The target is holo-[acyl-carrier-protein] synthase from Tenericutes bacterium ADurb.BinA155, and the binder is a 124-residue nanobody. All structures and binding effects described here were computed rather than measured. Numbering is sequential along each chain.

Target sequence: MAIGCDIVKMSRIKTDPDFVALILSEKEQAIYATRHNKIEFLAGHFAAKEAFLKALGTGLAGAPLKTIEILYQETGAPYIVYNKQQYAVSISHDGEYAMAVVTL

Starting nanobody: QVQLVESGGGLVQAGDSLTLSCAASGRTFEVYSMGWFRQHPGKEREFVASISLRDGRTYYADSVKGRFTISRDDVKNMVYLQMNSLKPEDTAVYYCAALEFSTVYFHYLFFSYWGQGTQVTVSS

Computed backbone of the complex, before any changes:
């Protein structure tokens, strides 16, 4: 079992369209458009994708961030979709930070 | 603010080696990683190599693995890029860049500080 985690300071997250498109898939951008706290959403997704890449043990040669999708169950619980497989993720926010933990 | 100054670029022939240097000054305690990007004419800056100032871990673009080596000197706040077995396709402006947070995905939009760039030209 591989585990990855990442913590992100929200002040370093940009909301410019190019930055958003680098991180989020089209599906995720549709969800993002509905959310009130844009920076918090983006920071959580970034942390989750970074954690996923760390668990895989790949760096730049791994998947582009937008191909790792963070989607939501009807309960509001997040999960990862990558290469048609689903993976567990937990995302937390407190103050100026977001963090995520991913298991493979 | 962090200031980055590159040096070591030049004109070389295919197969040659070249070492680039990057000197960092200012608020360098805020930097997590330093790295190198390069820009071919008419293209976006592309990642070349990075090194974490926290644990020394290195990352390389596939196109340079085995040929380029990134290293650091923490006392001098220097980062070096040793480029071996240079090819004409390595011709580009090389930029030193600094990153303020941990990542394993090295896109140029994530980097906060940039040097002026140094030209590397590899003739066939």
């Amino acid at each position: 079992m591989a585990i990855g985690c990442d913590i992100v300071k929200m002040s370093r997250i940009k909301t410019d369209p190019d930055f958003v498109a680098l991180i989020l898939s089209e599906k995720e951008q549709a969800i993002y458009a509905t959310r009130h706290n844009k920076i918090e959403f983006l920071a959580g997704h970034f942390a989750a994708k970074e954690a996923f890449l760390k668990a895989l043990g790949t760096g730049l040669a791994g998947a582009p961030l937008k191909t790792i999708e963070i989607l939501y169950q009807e309960t509001g619980a997040p999960y990862i979709v990558y290469n048609k497989q689903q993976y567990a993720v937990s995302i937390s926010h407190d103050g100026e930070y977001a963090m995520a933990v991913v298991t493979l | 603010q962090v200031q980055l100054v590159e040096s070591g670029g030049g004109l070389v022939q295919a197969g040659d080696s070249l070492t680039l240097s990057c000197a960092a000054s200012g608020r360098t305690f805020e930097v997590y990683s330093m790295g190198w990007f390069r820009q071919h004419p008419g293209k976006e800056r592309e990642f070349v190599a990075s090194i974490s100032l926290r644990d020394g871990r290195t990352y390389y673009a596939d196109s340079v693995k085995g040929r380029f080596t990134i290293s650091r000197d923490d006392v001098k706040n220097m980062v070096y890029l040793q480029m071996n077995s240079l090819k004409p396709e390595d011709t580009a402006v090389y930029y030193c860049a600094a990153l303020e947070f941990s990542t394993v995905y090295f896109h140029y939009l994530f980097f906060s500080y940039w040097g002026q760039g140094t030209q590397v030209t590899v003739s066939s």

The site combined hydrophobic helical residues (Phe19, Leu22, Phe46, Leu53, Leu65), charged side chains (Arg12, Asp18, Glu50, Lys54) and the loop around Leu60. The starting nanobody engaged it almost entirely through CDR3.

## Round 1: Tyr32Asn + Met34Ile

Neither of the binder's CDR1 residues Tyr32 and Met34 touched the target consistently. The binding prediction for Tyr32Asn + Met34Ile was essentially no change. Asn32 and Ile34 also stayed clear of the target, which probably explains the tolerance.

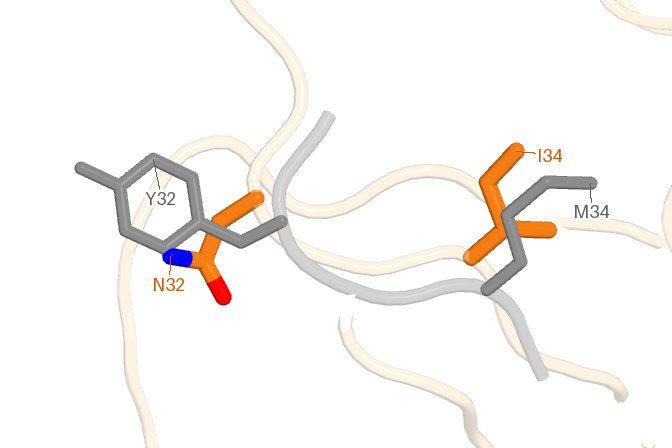
Tyr32Asn + Met34Ile, with old side chains gray and new ones orange; target residues, blue in these close-ups, are too distant to appear. Only one of the repeated predictions is pictured each time, with dashes for its possible hydrogen bonds; the text follows the consensus of the predictions, so the two can differ.

## Round 2: Glu100Met + Leu109Tyr

In CDR3, Glu100 lay against target Arg12 and made a backbone hydrogen bond to it, while Leu109 touched target Asp18 and Leu22. In this binder, Glu100Met + Leu109Tyr did not appreciably alter predicted binding. Met100 kept only the backbone bond, and Tyr109 hydrogen-bonded to target Asp16 and rested on Phe19 and Leu22. Gains and losses may have cancelled.

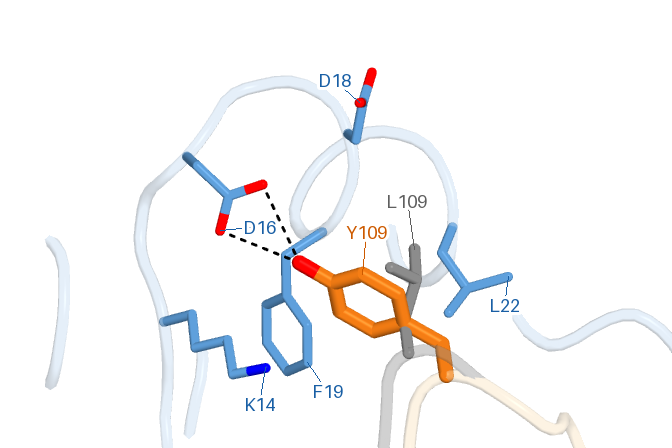
Leu109Tyr with target Lys14, Asp16, Asp18, Phe19 and Leu22.

## Round 3: Tyr59His + His107Gln

Binder Tyr59 in CDR2 had no persistent contact, whereas His107 in CDR3 leaned on target Leu22. The Tyr59His + His107Gln variant appeared in the model to bind less strongly than the best design so far. It could not be placed reliably on the target. Flexible glutamine may cover leucine less well than a ring does, but the replacements were not separated.

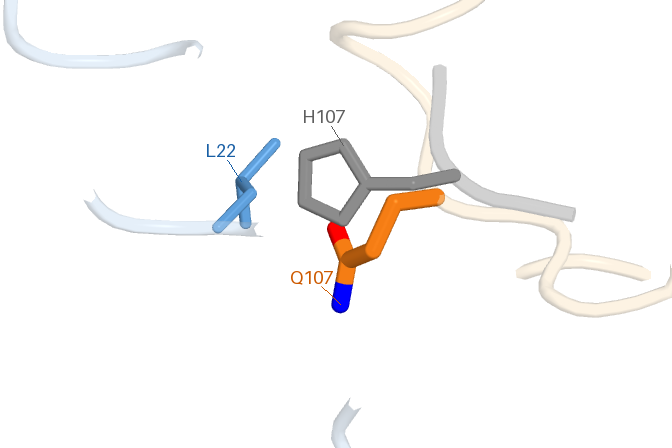
His107Gln with target Leu22.

## Round 4: Ser52Asn

Ser52, in the binder's CDR2, made no lasting target contact. The computed result for Ser52Asn was about the same binding. Asn52 found no partner either, consistent with a minor polar change outside the interface.

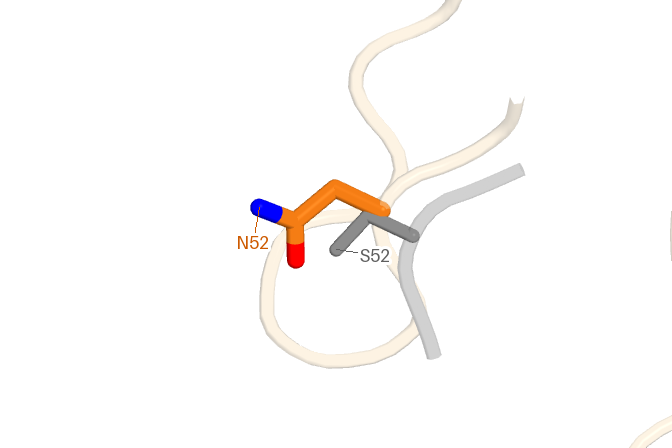
Ser52Asn, with no target residue near enough to draw.

## Round 5: Met34Ile + Leu53Trp

Binder Met34 (CDR1) and Leu53 (CDR2) both lacked regular target contacts. Met34Ile + Leu53Trp left predicted binding roughly unchanged. Neither new side chain engaged the target. The backbone hydrogen bond between binder Val104 and target Leu60 disappeared, apparently at little net cost.

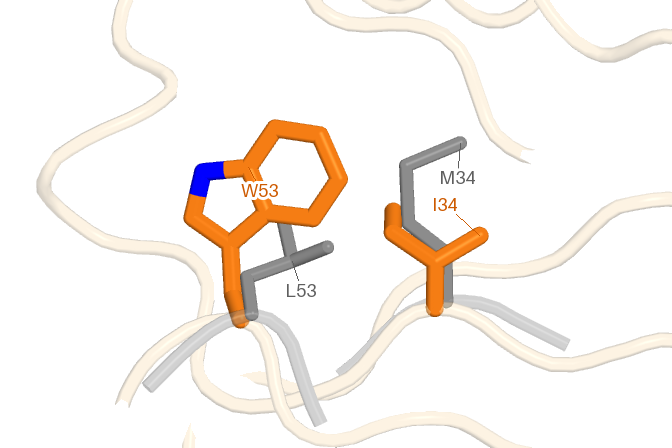
Met34Ile + Leu53Trp, with no target residue in range.

## Round 6: Tyr105Leu + Phe110Val

In CDR3, Tyr105 touched target Leu22, Pro64 and Leu65, and Phe110 nestled among Phe19, Leu22, Phe46 and Leu65. The Tyr105Leu + Phe110Val variant was predicted to bind far less strongly than the best design so far. No dependable binding mode emerged. Shrinking both side chains together probably left the hydrophobic patch underfilled.

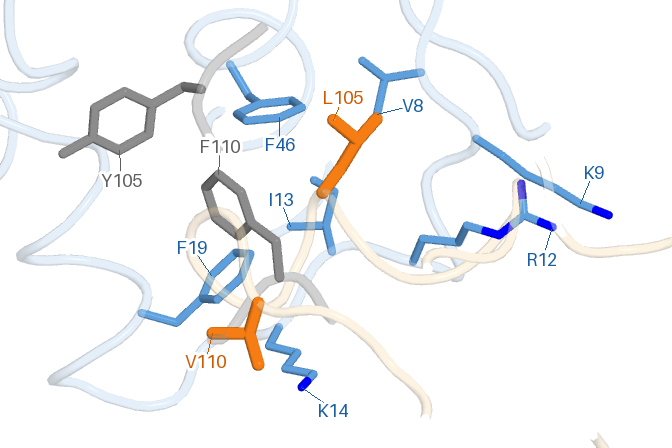
Tyr105Leu + Phe110Val laid onto the earlier design's pose, with target residues including Arg12, Ile13, Phe19 and Phe46.

## Round 7: Thr103Arg + Phe106Trp

CDR3 residue Thr103 hydrogen-bonded to target Glu50, and Phe106 rested on target Leu60. The binding prediction for Thr103Arg + Phe106Trp was a loss. The variant's position on the target was uncertain. Although arginine could in principle pair with Glu50, both replacements added bulk, and either may have crowded the interface.

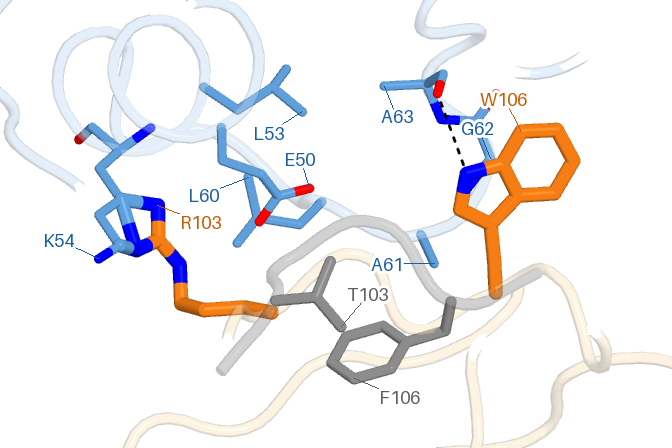
Thr103Arg + Phe106Trp with target residues including Glu50, Lys54 and Leu60.

## Round 8: Tyr105Phe

This replacement removed the hydroxyl of binder Tyr105, the CDR3 residue lying against target Leu22, Pro64 and Leu65. Tyr105Phe made little difference to modelled binding. Phe105 retained Leu22 and Leu65 and reached Gly62 and Ala63, while binder Glu100 gained a salt bridge to target Arg12. The hydroxyl seemed dispensable in this pose.

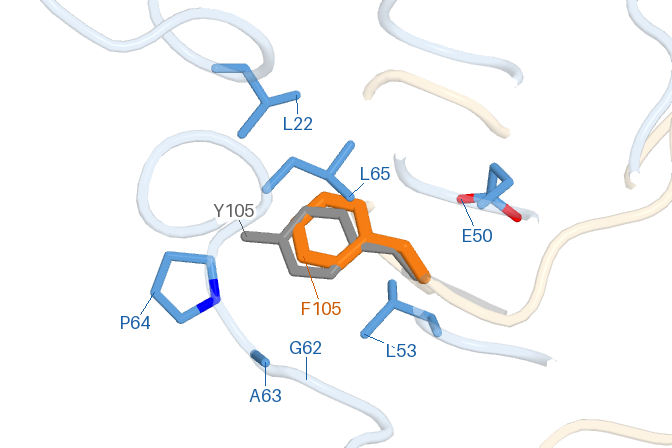
Tyr105Phe with target residues including Leu22, Gly62, Ala63 and Leu65.

## Round 9: Tyr59Phe + Tyr105Ile

Binder Tyr59 had no regular partner, and Tyr105 covered target Leu22, Pro64 and Leu65. The Tyr59Phe + Tyr105Ile variant was expected to bind about as strongly as the best design so far. Phe59 remained unengaged, while Ile105 touched target Phe46, Glu50, Leu53 and Leu65. An aliphatic side chain could thus serve here, which points to Phe110Val as the likelier problem in round 6, without proving it.

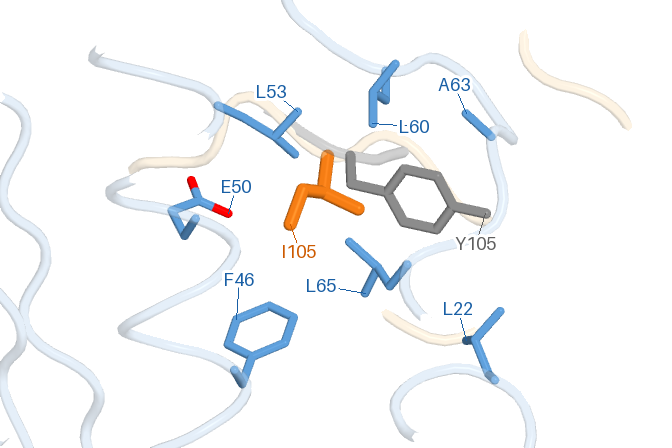
Tyr105Ile with target residues including Phe46, Glu50, Leu53 and Leu65.

## Round 10: Val104Leu + His107Ile

In CDR3, Val104 sat against target Leu53, Lys54 and Gly59, its backbone hydrogen-bonded to Glu50 and Leu60, and His107 touched Leu22. The computed result for Val104Leu + His107Ile was a large loss. No reliable complex was obtained. The longer leucine may have displaced the backbone from its partners, or the histidine ring may have been missed, as suspected in round 3.

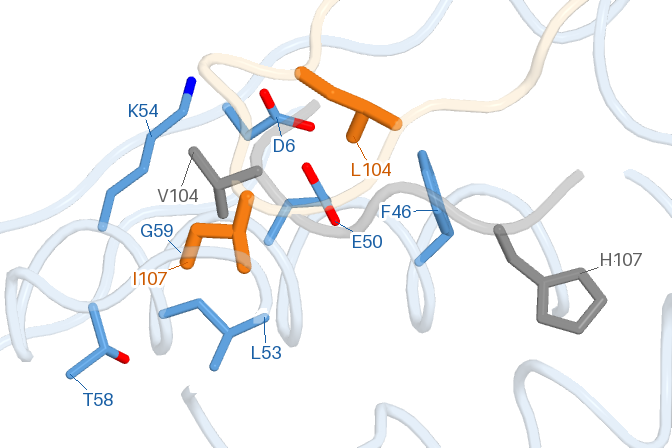
Val104Leu + His107Ile laid onto the earlier design's pose, with target residues including Glu50, Leu53, Lys54 and Gly59.

## Round 11: Leu99Asn

Binder Leu99, near the start of CDR3, had no sustained target contact. Leu99Asn greatly boosted predicted binding and was carried forward as the best design so far.

Asn99 did not engage the target either, but the pose shifted. Binder Glu30 formed a salt bridge with target Arg12, and binder Arg57 lay against target Thr58 and hydrogen-bonded to it. Binder Glu100 lost its backbone bond to Arg12, and Val104 lost both its backbone bond to Glu50 and its contact with Leu53. The effect was presumably indirect, perhaps through the shape of CDR3.

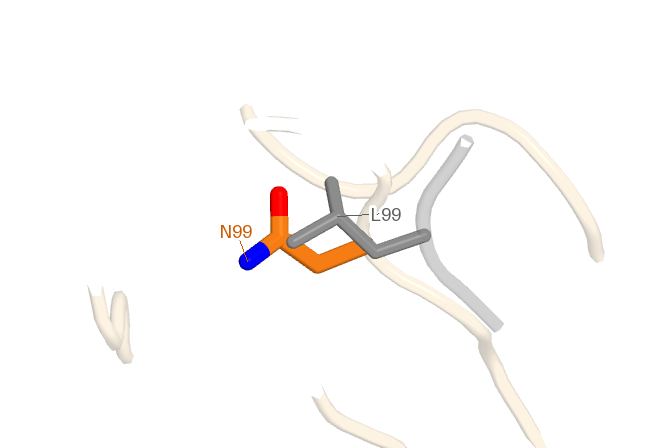
Leu99Asn, with no target residue close enough to show.

## Round 12: Arg57His + Tyr105Trp

In the new pose, binder Arg57 (CDR2) bonded to target Thr58, while Tyr105 touched Phe46 and Leu65 and hydrogen-bonded to Glu50. The Arg57His + Tyr105Trp variant was modelled as binding less strongly than the best design so far. His57 lost Thr58, whereas Trp105 kept tyrosine's contacts and extended to Leu53. Either the lost contact or strain from the larger ring could have contributed.

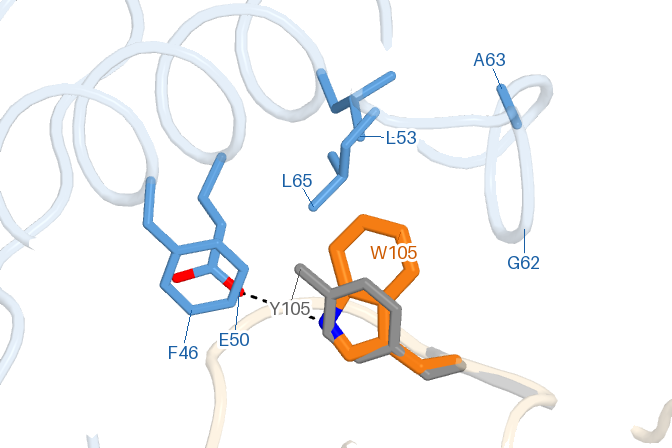
Tyr105Trp with target residues including Phe46, Glu50, Leu53 and Leu65.

## Round 13: Phe29Asp

Phe29, in the binder's CDR1, had no consistent target partner. The binding prediction for Phe29Asp was a large loss. Asp29 had none either, but the pose moved, breaking the links from binder Glu30 to target Arg12 and from Arg57 to Thr58. Binder Val104 regained its backbone bond to Glu50 and touched Lys54. Phenylalanine at this position often anchors CDR1 in the nanobody's core, so a charge may have unsettled the loop.

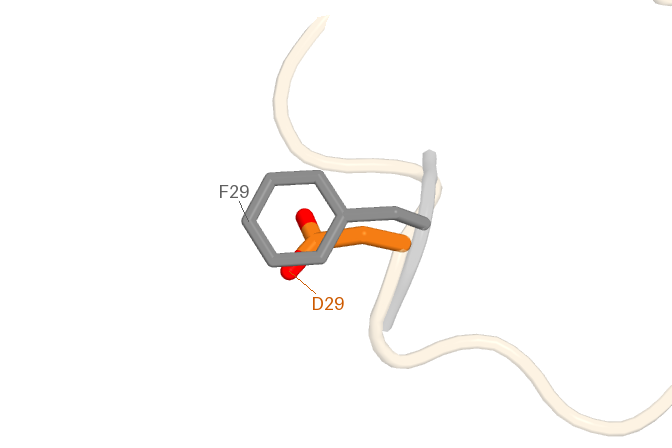
Phe29Asp, with the old binder laid onto the new pose and no target residue in range.

## Round 14: Arg57Ser + Glu100Gln

Binder Arg57 bonded to target Thr58, and Glu100 lay along Arg12 in a salt bridge. Arg57Ser + Glu100Gln did not appreciably alter computed binding. Ser57 lost Thr58, Gln100 still touched Arg12 without the charge pairing, and binder Val104 picked up target Ala61. Neither lost interaction seemed essential, so losing Thr58 alone probably did not explain round 12.

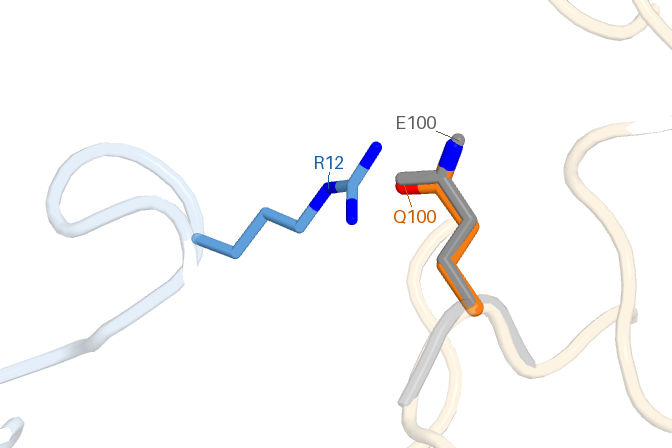
Glu100Gln with target Arg12.

## Round 15: Glu100Asp + Phe106Pro

In CDR3, Glu100 paired with target Arg12, and Phe106 now rested on Gly62. The Glu100Asp + Phe106Pro variant was predicted to bind far less strongly than the best design so far. Its placement was unresolved. Proline removes the aromatic ring and constrains the backbone, making it a plausible cause, although the shorter reach of aspartate could also have mattered.

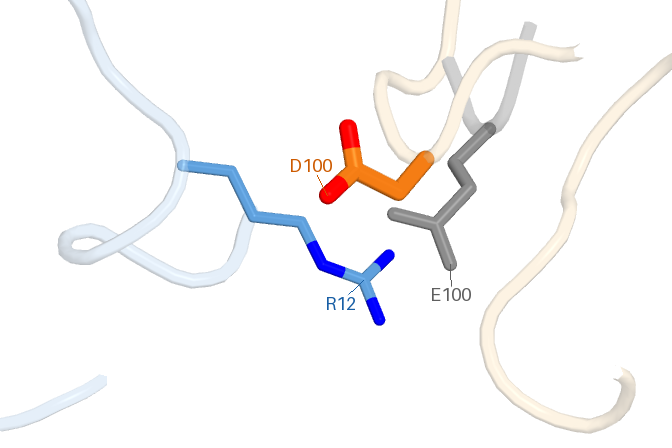
Glu100Asp with target Arg12.

## Round 16: Glu100Leu + Phe111Tyr

Binder Glu100 formed its salt bridge with target Arg12, while Phe111, also in CDR3, only grazed Lys14. The computed result for Glu100Leu + Phe111Tyr was a gain, and both replacements were kept. Leu100 lay against Arg12, and Tyr111 had no lasting contact. Binder Val104 and Phe106 gained target Ala61, while Thr103 no longer pressed against Glu50. Leucine may suit the aliphatic stem of Arg12, whose charge binder Glu30 already met, but neither replacement was tested alone.

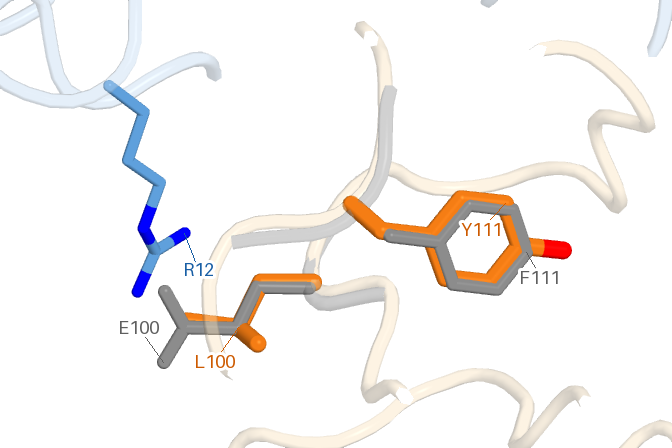
Glu100Leu + Phe111Tyr with target Arg12.

## Resulting design

The best design overall carried Leu99Asn + Glu100Leu + Phe111Tyr. It was predicted to bind far better than the starting nanobody, with a confidently modelled interface.

Final nanobody: QVQLVESGGGLVQAGDSLTLSCAASGRTFEVYSMGWFRQHPGKEREFVASISLRDGRTYYADSVKGRFTISRDDVKNMVYLQMNSLKPEDTAVYYCAANLFSTVYFHYLFYSYWGQGTQVTVSS

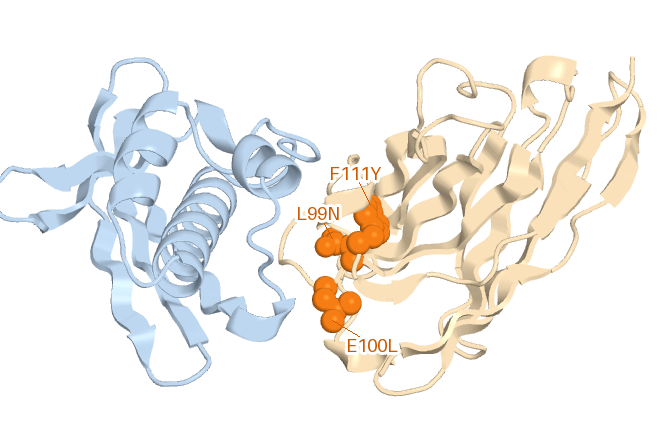
The final complex, with the target pale blue, the binder pale orange and side chains that differ from the start as orange spheres.

The predictions favored a largely hydrophobic CDR3. Binder Phe101 and Phe110 shared target Phe19 and Phe46, Phe110 also reached Leu22, Ile23 and Leu65, and His107 and Leu109 covered Leu22. Position 105 accepted tyrosine, phenylalanine or isoleucine in the starting pose. Val104 and Phe106 lay along the target's Ala61–Gly62 loop, with a backbone hydrogen bond from Val104 to Gly62.

Polar groups were needed where the modelled interface met charges: binder Ser102 bonded to target Asp6 and Glu50, Tyr105 to Glu50, and Glu30 to Arg12. Position 100 could meet Arg12 without a negative charge. Away from direct contact, the predictions strongly favored asparagine over leucine at 99 and phenylalanine over aspartate at 29.

The computed losses also argued against shrinking 105 and 110 together, adding bulk at 103 to 106, placing proline at 106 or replacing His107, although each of these cautions rests on paired replacements.